Mutations at the interface of a nanobody and a bacterial HTH cro/C1-type protein

The target, a bacterial HTH cro/C1-type domain-containing protein, has the sequence: MHPKDEQFFKALGTRISCARKAHKLTQQQLAERLGIAQQTLAHYEGGRLRLPASLLPELTRTLGLSSDELLGQNVTPDGKRGPSSKLQQQIEAISRLPKARQRFVSEMLDTVLAQASSKEGDLKQ

The starting binder is a 125-residue nanobody (VHH): QVQLVESGGGVVQPGRSLRLSCAASGSISIIDVMGWYRQAPGKQRELVASIFIDTGITNYADSVKGRFTISRDNSKNTMYLQMNSLKPEDTAVYYCYAELDPRYYSEEDPQYNYWGQGTQVTVSS

Here is the predicted structure of the unmutated complex.
Amino acid sequence: MHPKDEQFFKALGTRISCARKAHKLTQQQLAERLGIAQQTLAHYEGGRLRLPASLLPELTRTLGLSSDELLGQNVTPDGKRGPSSKLQQQIEAISRLPKARQRFVSEMLDTVLAQASSKEGDLKQ
Amino acid sequence: QVQLVESGGGVVQPGRSLRLSCAASGSISIIDVMGWYRQAPGKQRELVASIFIDTGITNYADSVKGRFTISRDNSKNTMYLQMNSLKPEDTAVYYCYAELDPRYYSEEDPQYNYWGQGTQVTVSS
């Protein structure tokens, strides 16, 4: 998948996932309404598959979003289109690890980022 | 891999209560949603209740609202379904269900949903 398409479908999948959760729907429930397998919906939400346009009518109806909202056309321009950095390449490699390992790496990154934020913290005065 | 083991099913009289348990093991840190489905003989499997792990938000089928309560004990990785005021119509096999966070992917374990083997609940005089 082309890098620009990858960012587009990842953002789209995230909007689907967030809106689905806001409607208190499981992946199984949304997939049933779309007439697709739950596994297929998981891949759309993860941005690993290109979403067919034929799914947009039911998605917009079920999730209460306009097509523009779902496609990100009403969002402020903040697209992340950098060339692949070393960090981005490492993240891609991590994406191929077992799910539990991905979670572990994510938690390590959270810790590092929290330490950076705590240097600006006013907790010790 | 996630493994789900149900317990607590049985035969009870109408108006009584029963509590189902579902113990989760394996790669449980990436579970996004847990819930209960049920299937009566000759009927389609239906969602009874679900709980979103990150927010604690719950949802219930209309037929069980006000009678059933889903809950979770993080320290034991166990989900519960408290079933009060049981009716003969609640007779079914109850299945524990889990969905994984779509943000994580592994080619070697692409599964995003897991089911328990089921526990029978029978409500009869």
């Amino acid at each position: 998948m082309h890098p620009k398409d990858e960012q587009f479908f990842k953002a789209l999948g995230t909007r689907i996932s967030c809106a689905r959760k806001a409607h208190k729907l499981t992946q199984q429930q949304l997939a049933e309404r779309l007439g697709i397998a739950q596994q297929t919906l998981a891949h759309y939400e993860g941005g690993r598959l290109r979403l067919p346009a034929s799914l947009l009518p039911e998605l917009t109806r079920t999730l209460g979003l306009s097509s523009d909202e779902l496609l990100g056309q009403n969002v402020t321009p903040d697209g992340k289109r950098g060339p692949s950095s070393k960090l981005q390449q490492q993240i891609e490699a991590i994406s191929r690890l077992p799910k539990a390992r991905q979670r572990f790496v994510s938690e390590m990154l959270d810790t590092v980022l929290a330490q950076a934020s705590s240097k600006e913290g006013d907790l010790k005065q | 891999q996630v493994q789900l083991v149900e317990s607590g099913g049985g035969v009870v009289q109408p108006g009584r209560s029963l509590r189902l348990s579902c113990a989760a093991s394996g790669s449980i840190s990436i579970i996004d949603v847990m819930g209960w489905y049920r299937q009566a003989p000759g009927k389609q499997r239906e969602l009874v209740a679900s709980i979103f792990i990150d927010t604690g938000i719950t949802n219930y089928a209309d037929s069980v609202k006000g009678r059933f309560t889903i809950s979770r004990d993080n320290s034991k990785n166990t989900m519960y379904l408290q079933m009060n005021s049981l009716k003969p119509e609640d007779t079914a096999v109850y299945y524990c269900y889990a969905e994984l966070d779509p943000r994580y992917y592994s080619e070697e374990d692409p599964q995003y949903n897991y089911w328990g083997q089921g526990t029978q609940v029978t409500v009869s005089s």

Numbering is sequential along each chain and follows no antibody scheme. The site includes the target's helical residues K21, Q27 to Q29, Q38, Q39, A42, H43 and E45, and its loop residues K24, T26 and R48. Initially, the binder's CDR1 and CDR2 meet the two lysines, its framework rests on Q28 and Q29, and CDR3 covers most of the remainder. CDR1 and CDR3 also reach target K99 and R103.

All structures and binding outcomes here are computed predictions, not laboratory measurements. Each design mutates the parent, meaning the best binder so far, and is carried forward only where stated.

1. With P102->T + Y104->K, predicted affinity is diminished versus the parent. In the parent's CDR3, P102 lies against target A42 and E45 and hydrogen-bonds through its backbone to R48, while Y104 rests on target K99, Q102 and R103. The mutant cannot be placed reliably. Losing either the rigid proline or the aromatic surface could be responsible.

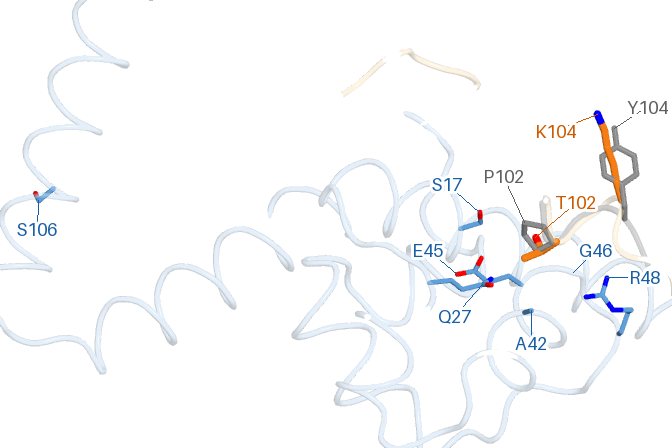
P102->T + Y104->K near target A42, E45 and R48, with old side chains gray, new ones orange and target residues blue. Each close-up shows one of several predicted models, with close polar atoms joined by dashes; the discussion ignores those that don't recur across predictions.

2. The binder receives N59->G + E99->G, and the computed outcome is a steep decline in binding. N59 in CDR2 originally hydrogen-bonds to the backbone of target K24, and E99 in CDR3 to that of target Q27 and Q28. No dependable pose emerges. Glycine removes both side chains and adds flexibility, which plausibly leaves the loops unanchored.

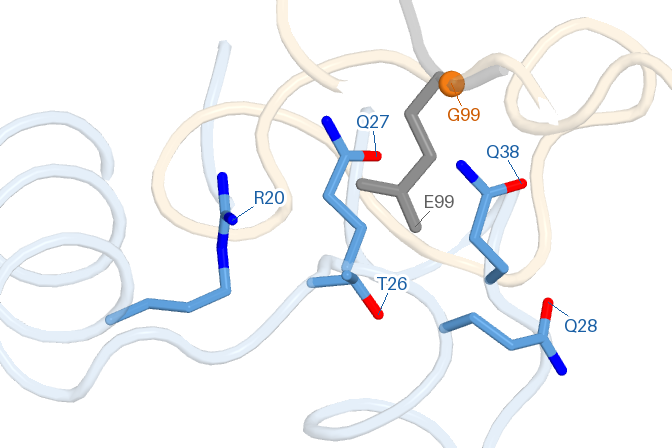
E99->G, overlaid on the parent's pose, with target T26, Q27 and Q28.

3. For S27->V + Y112->H, expected affinity is far lower than the parent's. Binder S27 has no stable contact, whereas Y112 in CDR3 lies against target Q39, A42 and K99 and hydrogen-bonds to Q38, Q39 and R48. The smaller, more polar histidine is the likelier cause, although it is not tested alone and the mutant's placement is uncertain.

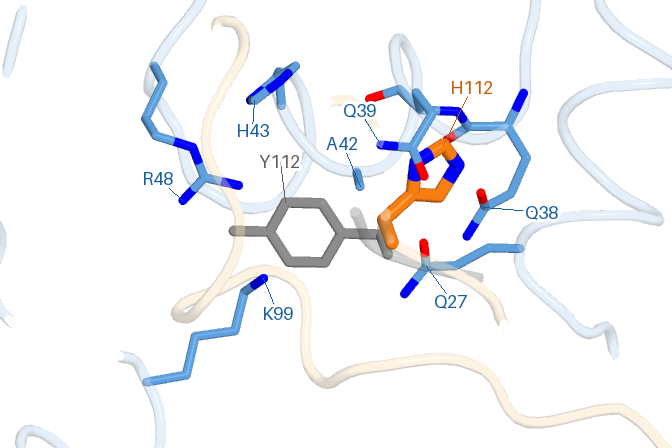
Y112->H, overlaid on the parent's pose, with target Q38, Q39, A42 and R48.

4. F52->A + Y105->M leaves the modelled hold on the target much looser. In the parent, F52 in CDR2 leans on target K21 and K24, and Y105 in CDR3 on target H43 and R48. Aromatic rings offer broad surfaces to long lysine and arginine side chains, so either loss may matter, but no trustworthy pose shows which.

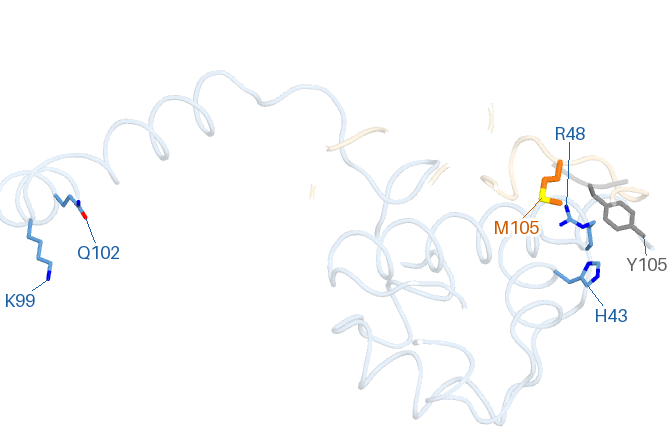
Y105->M beside target H43, R48, K99 and Q102.

5. For predicted binding, L100->E is about neutral. The backbone hydrogen bond from this CDR3 position to target Q27 disappears and the pose shifts. Binder E99 loses its bond to target Q28, and P102 its contacts with target A42 and R48. New contacts may compensate: binder V33 meets target K21, while binder Y37 and L47 engage target T26.

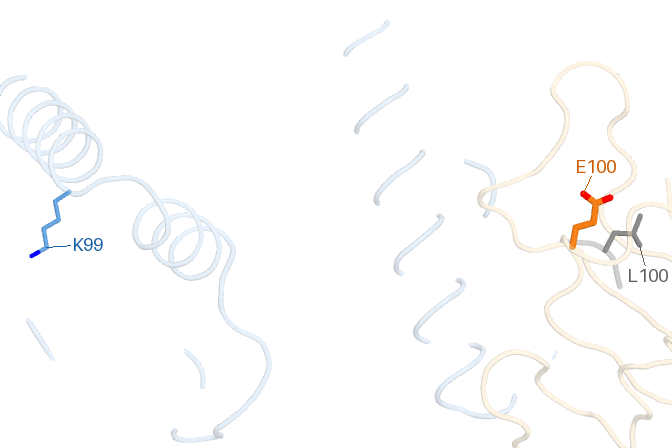
L100->E with target K99.

6. With S29->R + S50->A, computed affinity falls below the parent's. Beforehand, S29 in CDR1 hydrogen-bonds through its backbone to target R103, and S50 in CDR2 only grazes target T26. An arginine close to R103 might be repelled, but the mutant's position is too uncertain to confirm this.

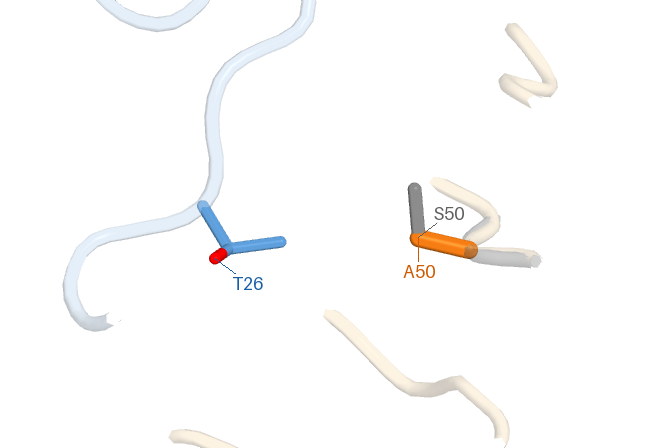
S50->A, overlaid on the parent's pose, with target T26.

7. The mutations Y97->Q + P110->L are made in CDR3, and predicted binding declines sharply. The parent's Y97 rests on target Q28, and the backbone of P110 hydrogen-bonds to target Q39. The mutant has no reliable pose. It may miss the ring at 97, the backbone restraint of proline at 110, or both.

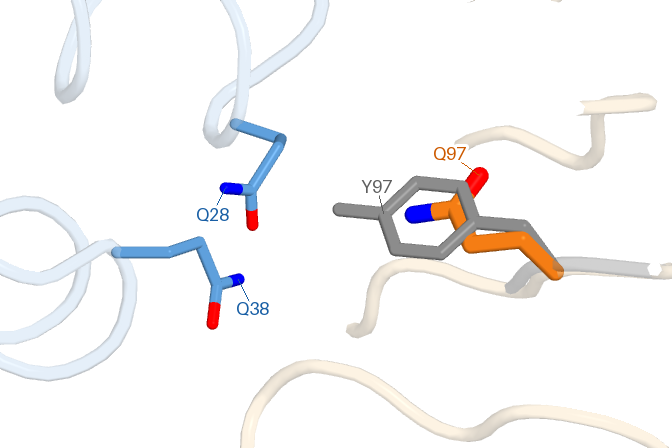
Y97->Q, overlaid on the parent's pose, with target Q28 and Q38.

8. For I30->R + F52->W, expected affinity is higher, and this design becomes the parent. In CDR1, R30 gives up the contact of I30 with target K99. The larger ring of W52 adds target L25 to K21 and K24. Binder Y37 also gains a hydrogen bond to target T26, while Y104 leaves target R103. Fuller packing around the target's K24 to T26 loop may help, though neither mutation can be credited alone.

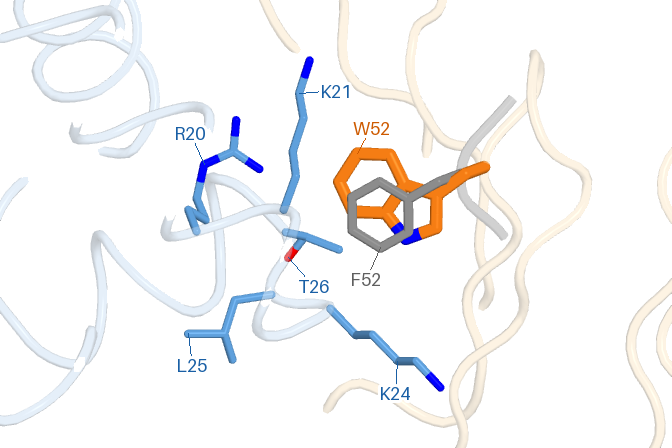
F52->W beside target K21, K24 and L25.

9. Y112->F leaves the modelled hold tighter and is carried forward. Phenylalanine keeps the backbone hydrogen bonds to target Q38 and Q39 and the packing against Q39, A42 and R48, losing only the hydrogen bond to R48. The contacts alone do not explain the gain. Possibly that bond fails to repay the cost of stripping water from the tyrosine hydroxyl.

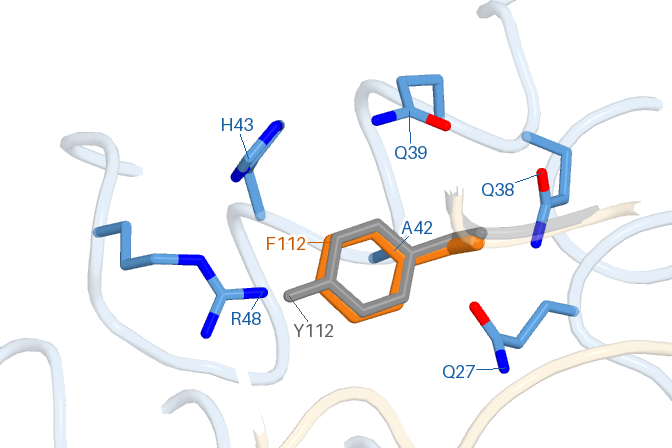
Y112->F among target Q38, Q39, A42 and R48.

10. For predicted binding, Q111->E + F112->Y is very harmful. Binder position 111 only brushes target Q39 before and after, while Y112 recovers its hydrogen bond to target R48. Undoing the previous mutation probably accounts for part of the loss, and the new charge at 111 may add to it.

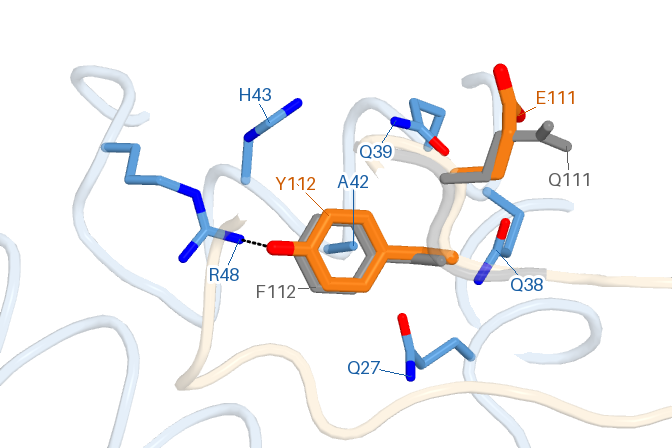
Q111->E + F112->Y near target Q38, Q39, A42 and R48.

11. With W52->F + Y97->F, computed affinity improves, giving a new parent. F52 retains the contacts with target K21, K24 and L25, so tryptophan is not needed to reach L25. F97 exchanges packing against target Q28 for a faint contact with T26, and D54 in CDR2 gains a salt bridge to target K21. That charge pair may contribute, but the mutations' separate effects are unresolved.

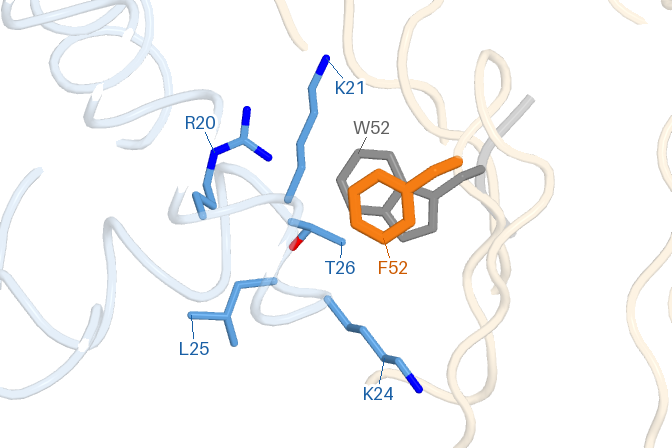
W52->F beside target K21, K24 and L25.

12. The binder receives D32->E + F52->W, with essentially no change in predicted binding, and the parent stays. D32 in CDR1 pairs with target K21. The longer E32 keeps that salt bridge, adds another to target R20 and hydrogen-bonds to Q27. W52 covers the same residues as F52, but binder D54 loses its bridge to K21, so gains and losses may cancel.

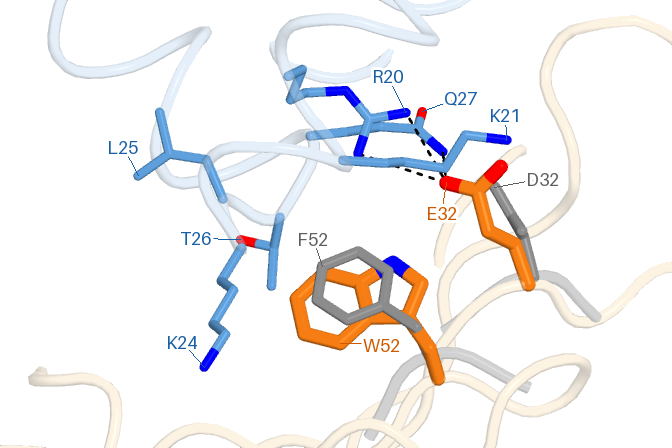
D32->E + F52->W with target R20, K21, K24 and Q27.

13. For D32->E + E99->N, expected affinity is far lower, and the complex cannot be modelled with confidence. Because E32 is tolerated in design 12, suspicion falls on N99. Shorter than glutamate and uncharged, asparagine may be unable to maintain the hydrogen bonds to the target backbone at Q27 and Q28.

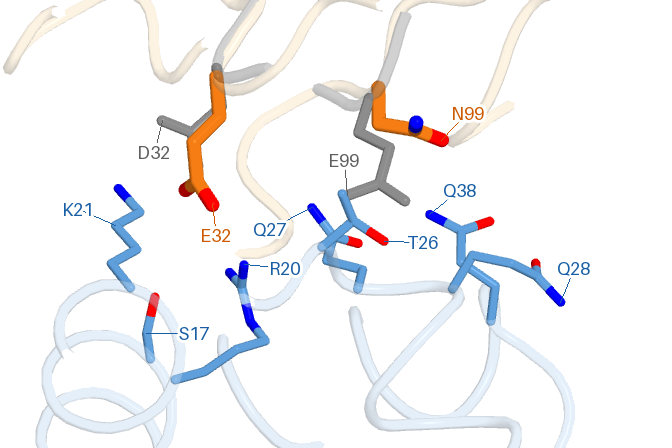
D32->E + E99->N, overlaid on the parent's pose, with target K21, Q27 and Q28.

14. E99->S + F112->L leaves the predicted hold much looser, with no well-defined pose. Serine probably cannot reach the backbone of target Q27 and Q28 as E99 does, and leucine lacks the flat ring that F112 sets against target A42. Either substitution could explain the loss.

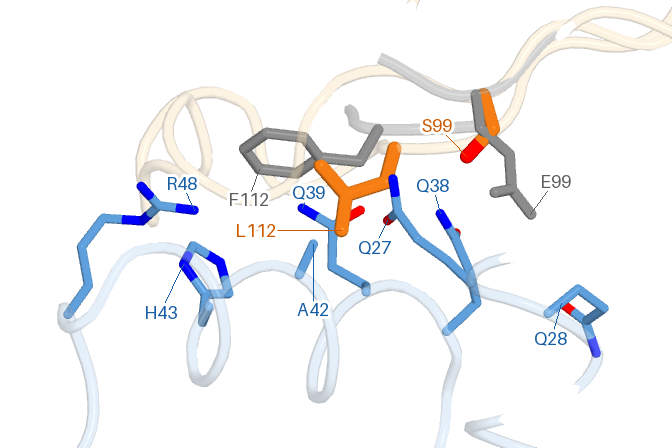
E99->S + F112->L, overlaid on the parent's pose, with target Q27, Q28, Q39 and A42.

15. For computed binding, P102->D is strongly detrimental. Aspartate preserves the contacts with target A42, E45 and R48 and even adds a hydrogen bond to Q27, but it puts a negative charge beside E45. Binder F52, D54 and L100 lose their respective contacts with target L25, K21 and Q27, although F112 gains some packing. Repulsion and the loss of proline's rigidity are both plausible causes.

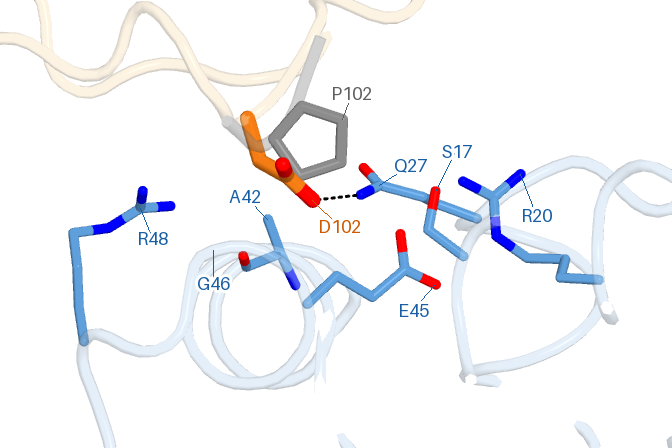
P102->D among target Q27, A42, E45 and R48.

16. With L100->F + Q111->F, predicted affinity is greatly diminished. F100 keeps the backbone hydrogen bond to target Q27, F111 remains at the fringe of target Q39, and binder F112 gains packing there. These contacts do not account for the result. The bulky rings may disturb the conformation of CDR3.

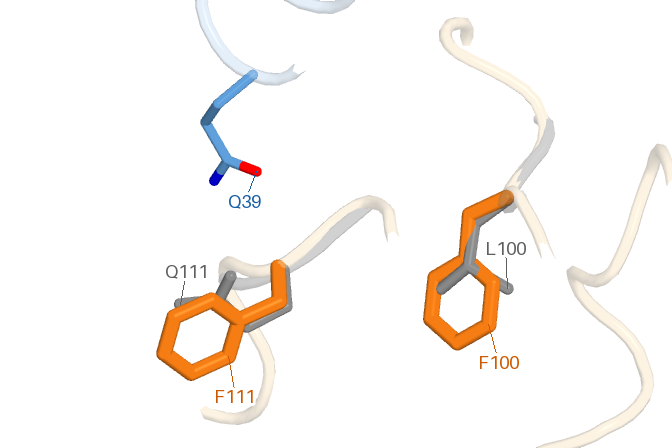
L100->F + Q111->F with target Q39.

17. The mutations I57->T + L100->P are introduced, and modelled binding declines. T57 in CDR2 still rests on target K24, but P100 loses the backbone hydrogen bond to target Q27, and binder F112 loses its own to target Q39. Proline restricts the backbone and lacks an amide hydrogen, so it may distort CDR3, though the more polar threonine could also contribute.

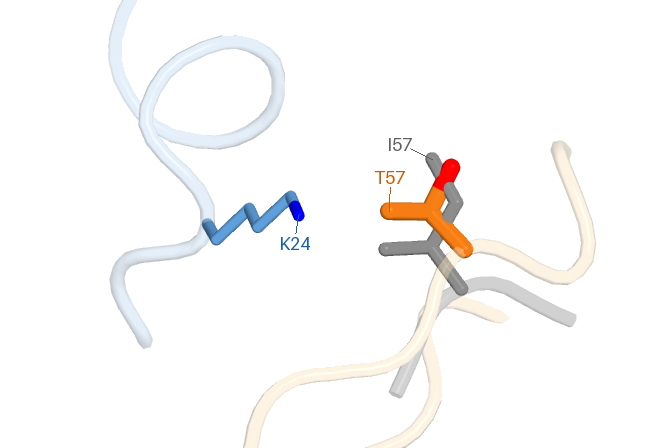
I57->T beside target K24.

18. For P102->V + Y104->H, expected affinity is much lower than the parent's. V102 keeps proline's contacts and adds target Q27, while H104 loses a marginal contact with target R48. As in design 15, binder F52 and D54 disengage from target L25 and K21, respectively. Since valine is uncharged, this suggests that proline's shape matters, although H104 may share responsibility.

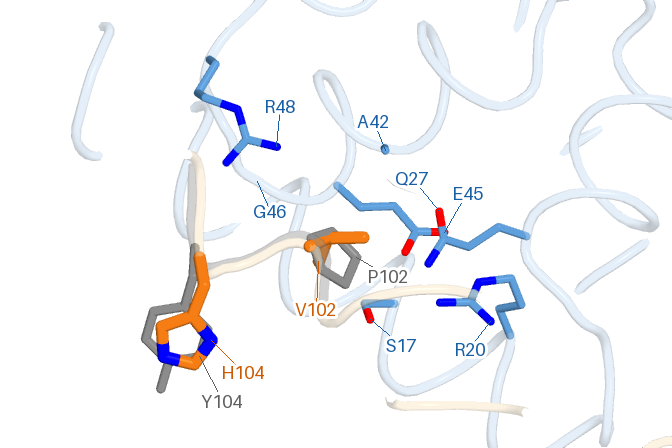
P102->V + Y104->H near target Q27, A42, E45 and R48.

The best design overall is design 11, which is predicted to bind far better than the starting nanobody. It carries I30->R + Y97->F + Y112->F, with position 52 restored to phenylalanine.

Its sequence is: QVQLVESGGGVVQPGRSLRLSCAASGSISRIDVMGWYRQAPGKQRELVASIFIDTGITNYADSVKGRFTISRDNSKNTMYLQMNSLKPEDTAVYYCFAELDPRYYSEEDPQFNYWGQGTQVTVSS

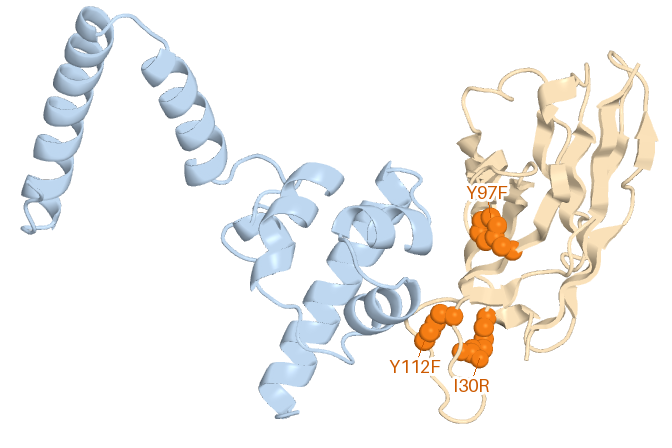
The whole final complex, with the target pale blue, the binder pale orange and side chains that differ from the start as orange spheres.

In this confidently modelled interface, the binder engages the target between K21 and R48. Around the target's K21, K24 and L25, the predictions favor acidic residues at binder positions 32 and 54 to pair with K21, and an aromatic ring at 52, where both phenylalanine and tryptophan fit. Binder I57 and N59 support the contact with K24, and framework L47 lies against target Q29.

In CDR3, the predictions favor glutamate at 99 to bond with the backbone of target Q27 and Q28, proline at 102 against target A42 and E45, and retention of Y105 against target H43 and R48. At 112 they prefer phenylalanine to tyrosine, with binder P110 and N113 completing the contact with target Q39 and Q38. Single mutations support the preferences at 102 and 112, whereas the others rest on paired mutations or contacts alone.

The predictions argue against shortening E99, placing an acid beside target E45, replacing the CDR3 prolines, or adding rings at both 100 and 111. An extra hydrogen bond does not by itself improve predicted binding, and preserving the shape of CDR3 appears to count for more.